Engineer: How does a small helical binder cover exposed hydrophobic side chains while accommodating the charged ones beside them? The target is an ankyrin repeat protein from Megamimivirinae, possibly a single domain of it.

Target: MMKMIIDNGFKVPYDTCMKIACKNGSLDVVKFLVEGKYYTYKLCEHCAVTLAFEHNHVDILKYLIDNNYIKYNVRFLLKSIELVMNRKYYDSLIYISTLSNFNKSKIIMVAKKNQIDVRDIFANIKLKYIYF

Starting 71-residue minibinder: MRRRRRVSRREREEIIREAEEFARPVKEYQRKHGSPRLLTSLAIIYFEVLAEYFGEEEAIELLREILRAVR

Predicted starting complex, target first:
């Protein structure tokens, strides 16, 4: 059944549409895809969410994570922190700090790895300073 | 620059038919939720996808036909 779809023509690659929407900041497209159930691959959620972090689209990040459309494990959290910290996307980092698997030690770990002054990071995201 | 991957007549017809079928629920969603930029955003994404598969020249031609068909 599915192999005959290729013989009958071009099929819209919804995973690619999701990635491009997350990259471009098109929240309306993201909502359409997930609410219409056109986006069904959970494995692609990391790629799409990474693109939203890479381009500082906090509204897309909040929509997808807060509504449980994607999983957000610790490994992905650390990658996300590194991405937004290096790009100085403090709005995204503030949102990350609200997630259940977040703690301040993860910011410190990533900052040390990237030789970033952690005090500057905490000042910009208005978290209570904790000296280590 | 000339692309090697060309769109056959059957592929062209299927692509336009698929876009027409897809445009129907998009227009309904726009009307229901007041998402005035949704169709435009999707047209841009469609162009990016088509250009990756067939090259920019074929993608522009296909997009023009799609936009006429879904108007």
């Amino acid at each position: 059944m599915m192999k005959m779809i290729i013989d009958n023509g071009f099929k819209v690659p919804y995973d690619t549409c999701m990635k491009i929407a997350c990259k471009n900041g098109s929240l309306d497209v993201v909502k359409f895809l997930v609410e219409g159930k056109y986006y069904t691959y959970k494995l692609c959620e990391h790629c799409a969410v990474t693109l939203a972090f890479e381009h500082n689209h906090v509204d897309i990040l909040k929509y997808l994570i807060d509504n449980n459309y994607i999983k957000y494990n610790v490994r992905f959290l650390l990658k996300s922190i590194e991405l937004v910290m290096n790009r100085k996307y403090y709005d995204s980092l503030i949102y990350i700090s609200t997630l259940s698997n977040f703690n301040k030690s993860k910011i410190i770990m990533v900052a040390k790895k990237n030789q970033i002054d952690v005090r500057d990071i905490f000042a910009n995201i208005k978290l209570k300073y904790i000296y280590f | 620059m000339r692309r090697r991957r060309r769109v056959s007549r059957r592929e062209r017809e299927e692509i336009i038919r698929e876009a027409e079928e897809f445009a129907r629920p998009v227009k309904e969603y726009q009307r229901k939720h007041g998402s005035p930029r949704l169709l435009t955003s999707l047209a841009i994404i469609y162009f990016e996808v088509l250009a990756e598969y067939f090259g920019e020249e074929e993608a522009i031609e296909l997009l023009r036909e799609i936009l006429r068909a879904v108007r």

Analyst: Every structure and binding effect we discuss is computed, not measured.

Engineer: Binder Ile45, in helix 2, rests against target Cys17, Ile20, Ala21 and Val29. Is binding preserved in the Ile45Leu mutant?

Analyst: No, predicted binding is reduced, so the starting design remains the incumbent. No reliable pose emerges, but leucine's different branching may suit this hydrophobic patch less well.

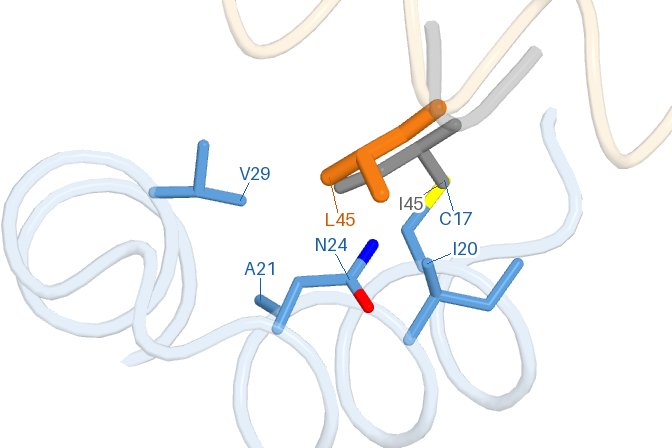
Ile45Leu, with the old side chain gray, the new one orange, and target Cys17, Ile20, Ala21, Asn24 and Val29 blue. These views use one predicted model apiece and draw its polar contacts as dashes; a bond that most other predictions lack is treated as absent in the text.

Engineer: Glu18, in binder helix 1, forms a salt bridge with target Lys11. Is binding better after Glu18Asp plus Ile45Val at that hydrophobic patch?

Analyst: Not better; it's predicted to be about unchanged, and neither mutation is kept. Both shorten side chains, but their contacts are uncertain.

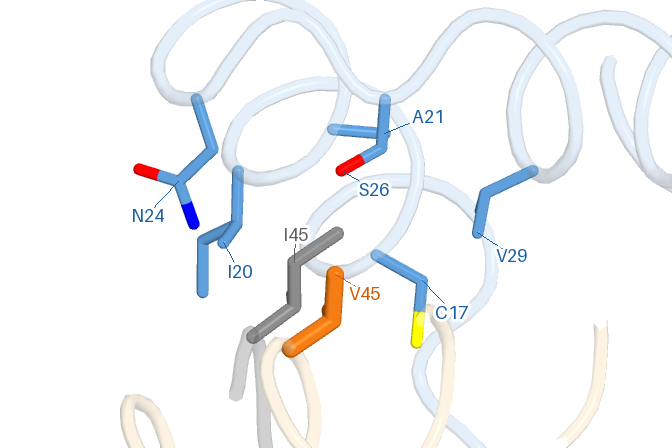
Ile45Val beside target Cys17, Ile20, Ala21 and Val29.

Engineer: Ser35, in a binder loop, has no consistent target contact. Does Ser35Lys tend to improve or spoil binding?

Analyst: It seems to do neither in the predictions, so serine stays. The pose is uncertain, though this position may simply lie outside the interface.

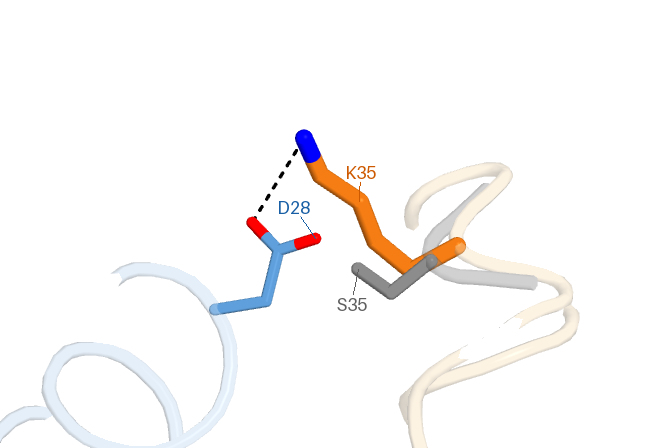
Ser35Lys with target Asp28.

Engineer: Ser41, in binder helix 2, grazes target Val29. After Ser41Asn, does the binder hold on more or less avidly?

Analyst: More avidly, by prediction, making this the incumbent. Asn41 hydrogen-bonds to target Asp28, probably because its amide reaches farther than serine's hydroxyl.

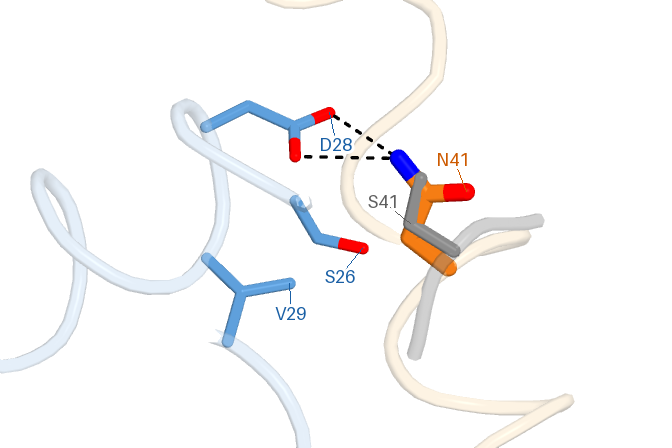
Ser41Asn near target Ser26, Asp28 and Val29.

Engineer: Phe22, in binder helix 1, lies against target Tyr14 and Phe32. Does Phe22Leu preserve binding?

Analyst: Predicted binding is preserved and improved, so leucine carries forward. It retains both partners and adds target Val12 and Tyr38, while binder Tyr29 gains target Lys31. Leucine may settle among these aromatics more easily than another rigid ring.

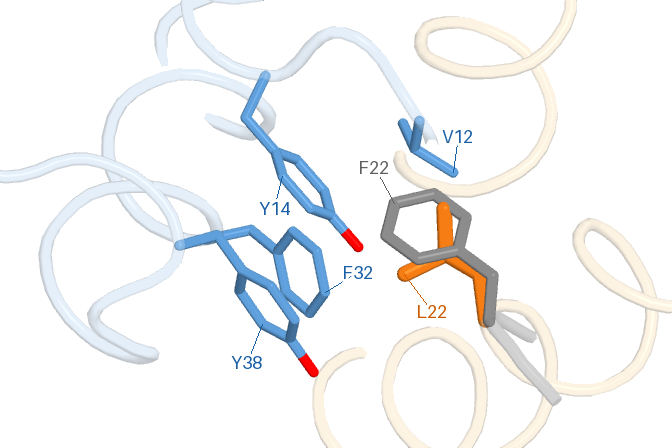
Phe22Leu among target Val12, Tyr14, Phe32 and Tyr38.

Engineer: In binder helix 2, Asn41 bonds to target Asp28 and Val49 touches target Pro13. Is binding better after Asn41Tyr with Val49Ile?

Analyst: No, it's predicted to be far worse, and both are dropped. Tyr41 meets target Val29 but loses the hydrogen bond, while Ile49 touches target Pro13, Thr16 and Ile20. The lost bond or the added bulk could be responsible; the pair doesn't separate them.

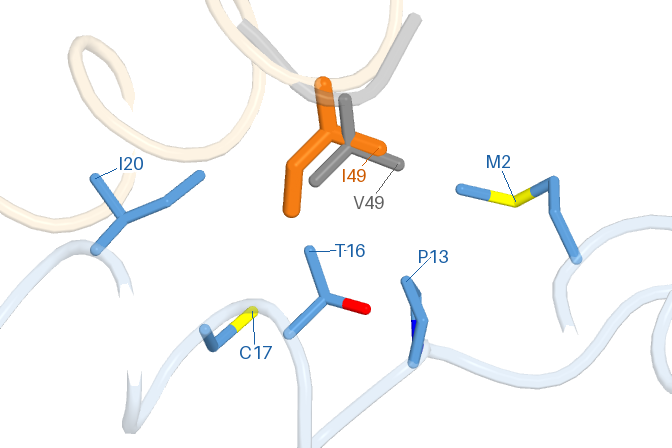
Val49Ile near target Pro13, Thr16, Cys17 and Ile20.

Engineer: Leu38, in binder helix 2, contacts target Asp28, Val29 and Phe32. Does Leu38Ala improve binding or spoil it?

Analyst: It's expected to spoil it badly, so leucine stays. The mutant can't be placed confidently. Alanine's methyl group is probably too short to cover that surface.

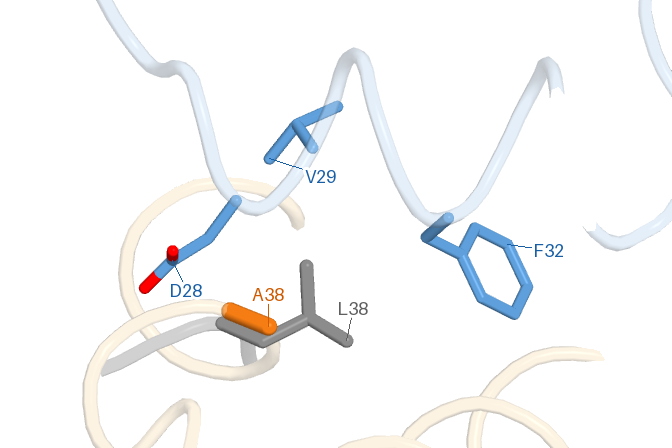
Leu38Ala facing target Asp28, Val29 and Phe32.

Engineer: Binder loop residue Arg5 brushes target Ile6. Tyr29, in binder helix 1, touches target Lys31, Phe32 and Glu35, hydrogen-bonding to the last. After Arg5Lys and Tyr29Ala, is binding more or less avid?

Analyst: Less avid, as modelled, and the incumbent stands. Lys5 has no lasting contact, and Ala29 retains only target Phe32. Losing tyrosine's ring and hydroxyl is the likelier cause, though it isn't isolated.

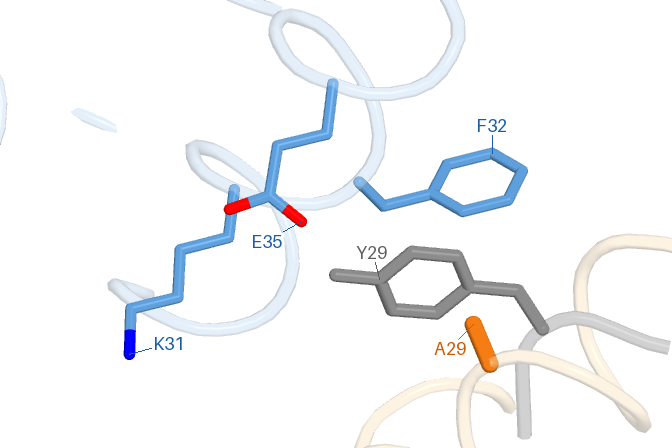
Tyr29Ala opposite target Lys31, Phe32 and Glu35.

Engineer: Ile16, in binder helix 1, lacks a regular target partner, while binder Ile45 covers target Cys17, Ile20, Ala21 and Val29. Is binding preserved with Ile16Val and Ile45Val?

Analyst: Preserved and improved, the predictions say, and both join the incumbent. Val16 remains off the interface, Val45 keeps the same partners, and binder Val49 gains target Cys17. A smaller β-branched residue may let helix 2 settle better, but Ile45Val gives no gain in its earlier pairing with Glu18Asp, so neither mutation earns sole credit.

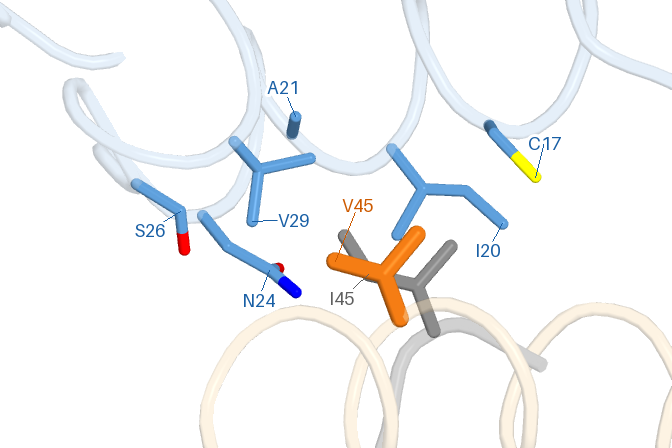
Ile45Val with target Cys17, Ile20, Ala21 and Val29.

Engineer: Leu42, in binder helix 2, meets target Val29 and Phe32. Is binding better after Leu42Met, or not?

Analyst: Better, yes, by prediction, and it's kept. Met42 touches only target Val29. However, binder Pro25 gains target Phe32, binder Glu14 hydrogen-bonds to target Phe10's backbone, and binder Leu38's backbone bonds to target Asp28. Binder Leu22 loses target Tyr38. Flexible methionine may allow the whole interface to adjust.

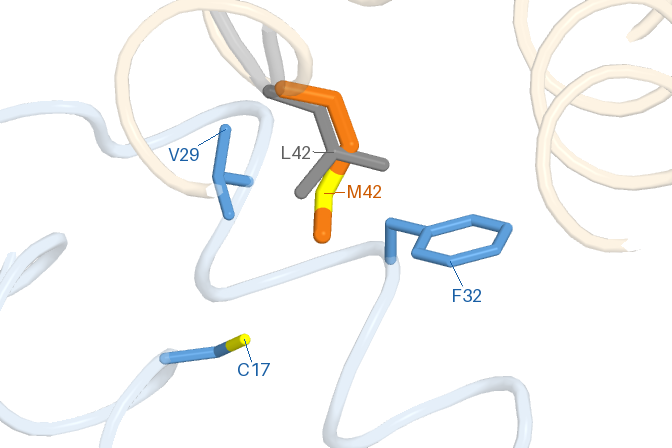
Leu42Met near target Cys17, Val29 and Phe32.

Engineer: Given that bond from binder helix 1 to target Phe10's backbone, does Glu14Ser tend to improve or spoil binding?

Analyst: Neither, as computed, so glutamate stays. Ser14 also bonds to that backbone and touches target Gly9 and Phe10, suggesting that a small polar group suffices.

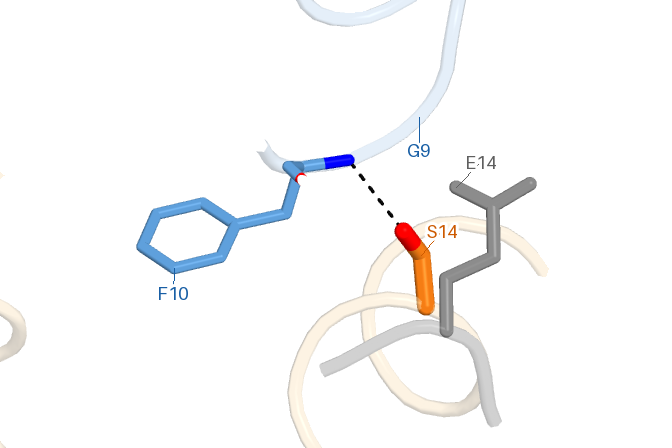
Glu14Ser beside target Gly9 and Phe10.

Engineer: In binder helix 2, Val45 occupies the patch around target Ile20, and Tyr53 leans on target Phe10 and Pro13. After Val45Phe and Tyr53Leu, does it bind more or less avidly?

Analyst: Far less avidly, the predictions suggest, and neither is retained. There's no dependable pose to inspect. Phenylalanine may overcrowd the patch, leucine may sacrifice aromatic packing, or both.

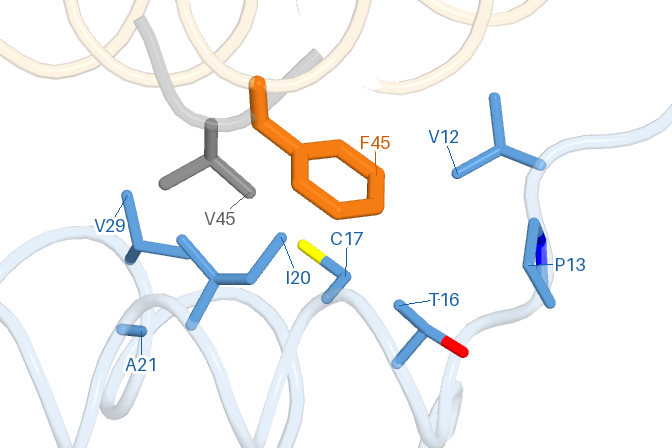
Val45Phe amid target Thr16, Cys17, Ile20, Ala21 and Val29.

Engineer: Ile44, in binder helix 2, only skims target Asn24. Is binding preserved in the Ile44Val mutant?

Analyst: Yes, predicted binding is essentially preserved, and the incumbent stays. Val44 loses that marginal contact, which probably contributes little.

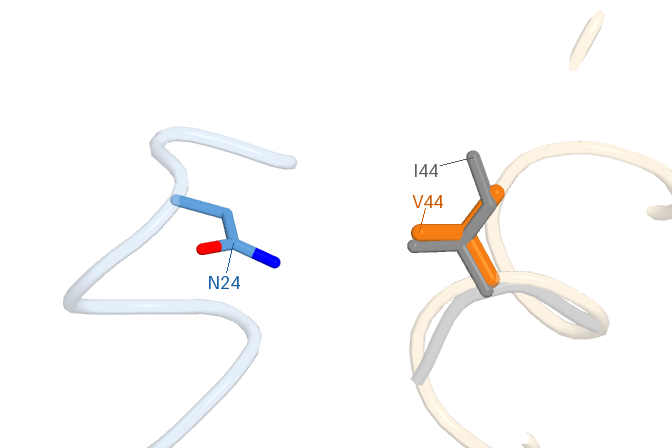
Ile44Val with target Asn24.

Engineer: Binder Glu18 now rests on target Phe10. Is binding better after Glu18Val?

Analyst: Not better; about unchanged as modelled, so it isn't adopted. Val18 still touches that ring, and binder Glu14 gains packing there. Binder Val45, Tyr46 and Val49 lose target Ala21, Val12 and Cys17, respectively, so gains and losses may cancel.

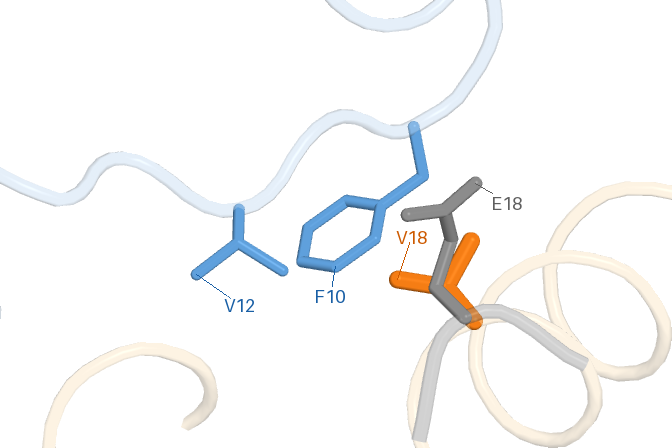
Glu18Val near target Phe10 and Val12.

Engineer: Ser8, in a binder loop, makes no persistent target contact. Does Ser8Thr help or spoil binding?

Analyst: It's predicted to do neither, and serine remains. Threonine finds no partner either, presumably being too distant.

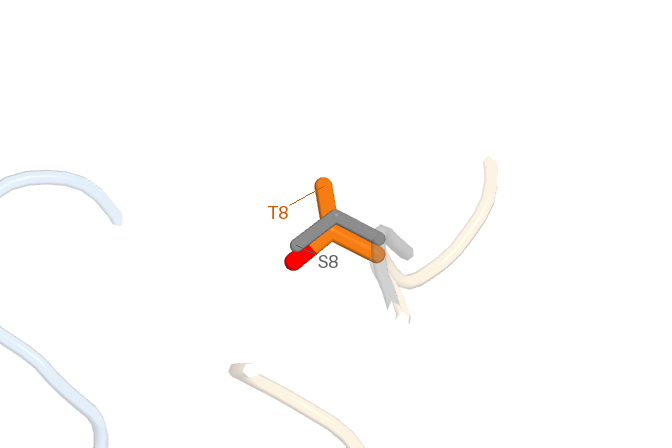
Ser8Thr, with no target residue close enough to draw.

Engineer: Leu50, in binder helix 2, sits against target Phe10. After Leu50His, is binding more or less avid?

Analyst: Less avid, by prediction, so leucine stays. His50 loses that contact. Binder Glu14 and Leu38 lose their hydrogen bonds, and binder Pro25 leaves target Phe32, although binder Glu18 and Leu22 gain target Lys11 and Tyr38, respectively. Polar histidine probably disturbs the hydrophobic cluster and shifts the binder.

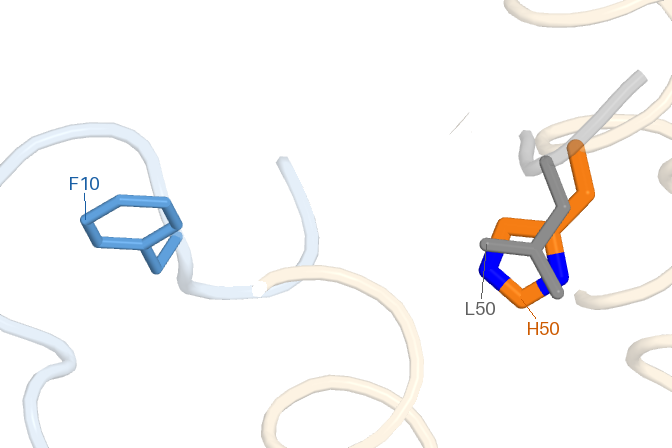
Leu50His with target Phe10.

Engineer: Which design comes out best overall?

Analyst: The one carrying Ile16Val, Phe22Leu, Ser41Asn, Leu42Met and Ile45Val. It's predicted to bind far better than the start, with a confidently modelled interface.

Its sequence: MRRRRRVSRREREEIVREAEELARPVKEYQRKHGSPRLLTNMAIVYFEVLAEYFGEEEAIELLREILRAVR

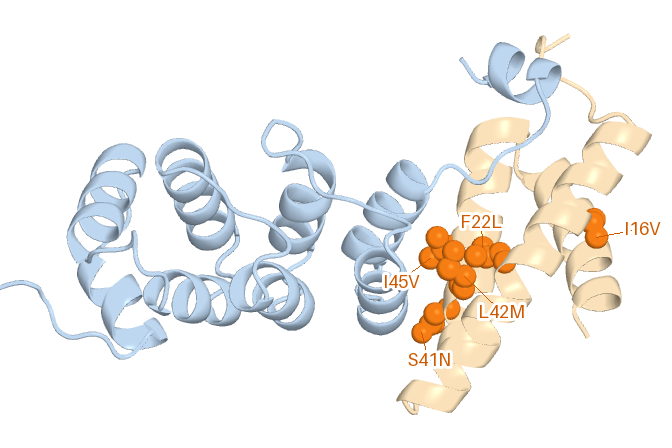
The final complex, with the target pale blue, the binder pale orange, and side chains differing from the start as orange spheres.

Engineer: What does this target want from a binder?

Analyst: The predictions favor fitted hydrophobic packing bordered by polar partners. Binder Ile15, Tyr46, Leu50, Tyr53 and Phe54 surround target Phe10, while binder Leu22, Pro25, Val26, Tyr29 and Leu38 cover target Phe32. Compact binder Val45 and Val49 meet the helix bearing target Cys17, and flexible Met42 meets target Val29. For polar pairing, binder Asn41 bonds to target Asp28, binder Tyr29 to target Glu35, and binder Glu48, never varied, to target Lys23 and Asn24.

On the binder, the predictions disfavor alanine at 38, leucine at 45 and histidine at 50. Paired mutations also caution, less conclusively, against adding aromatic bulk at 41 or 45 and against removing the tyrosines at 29 or 53.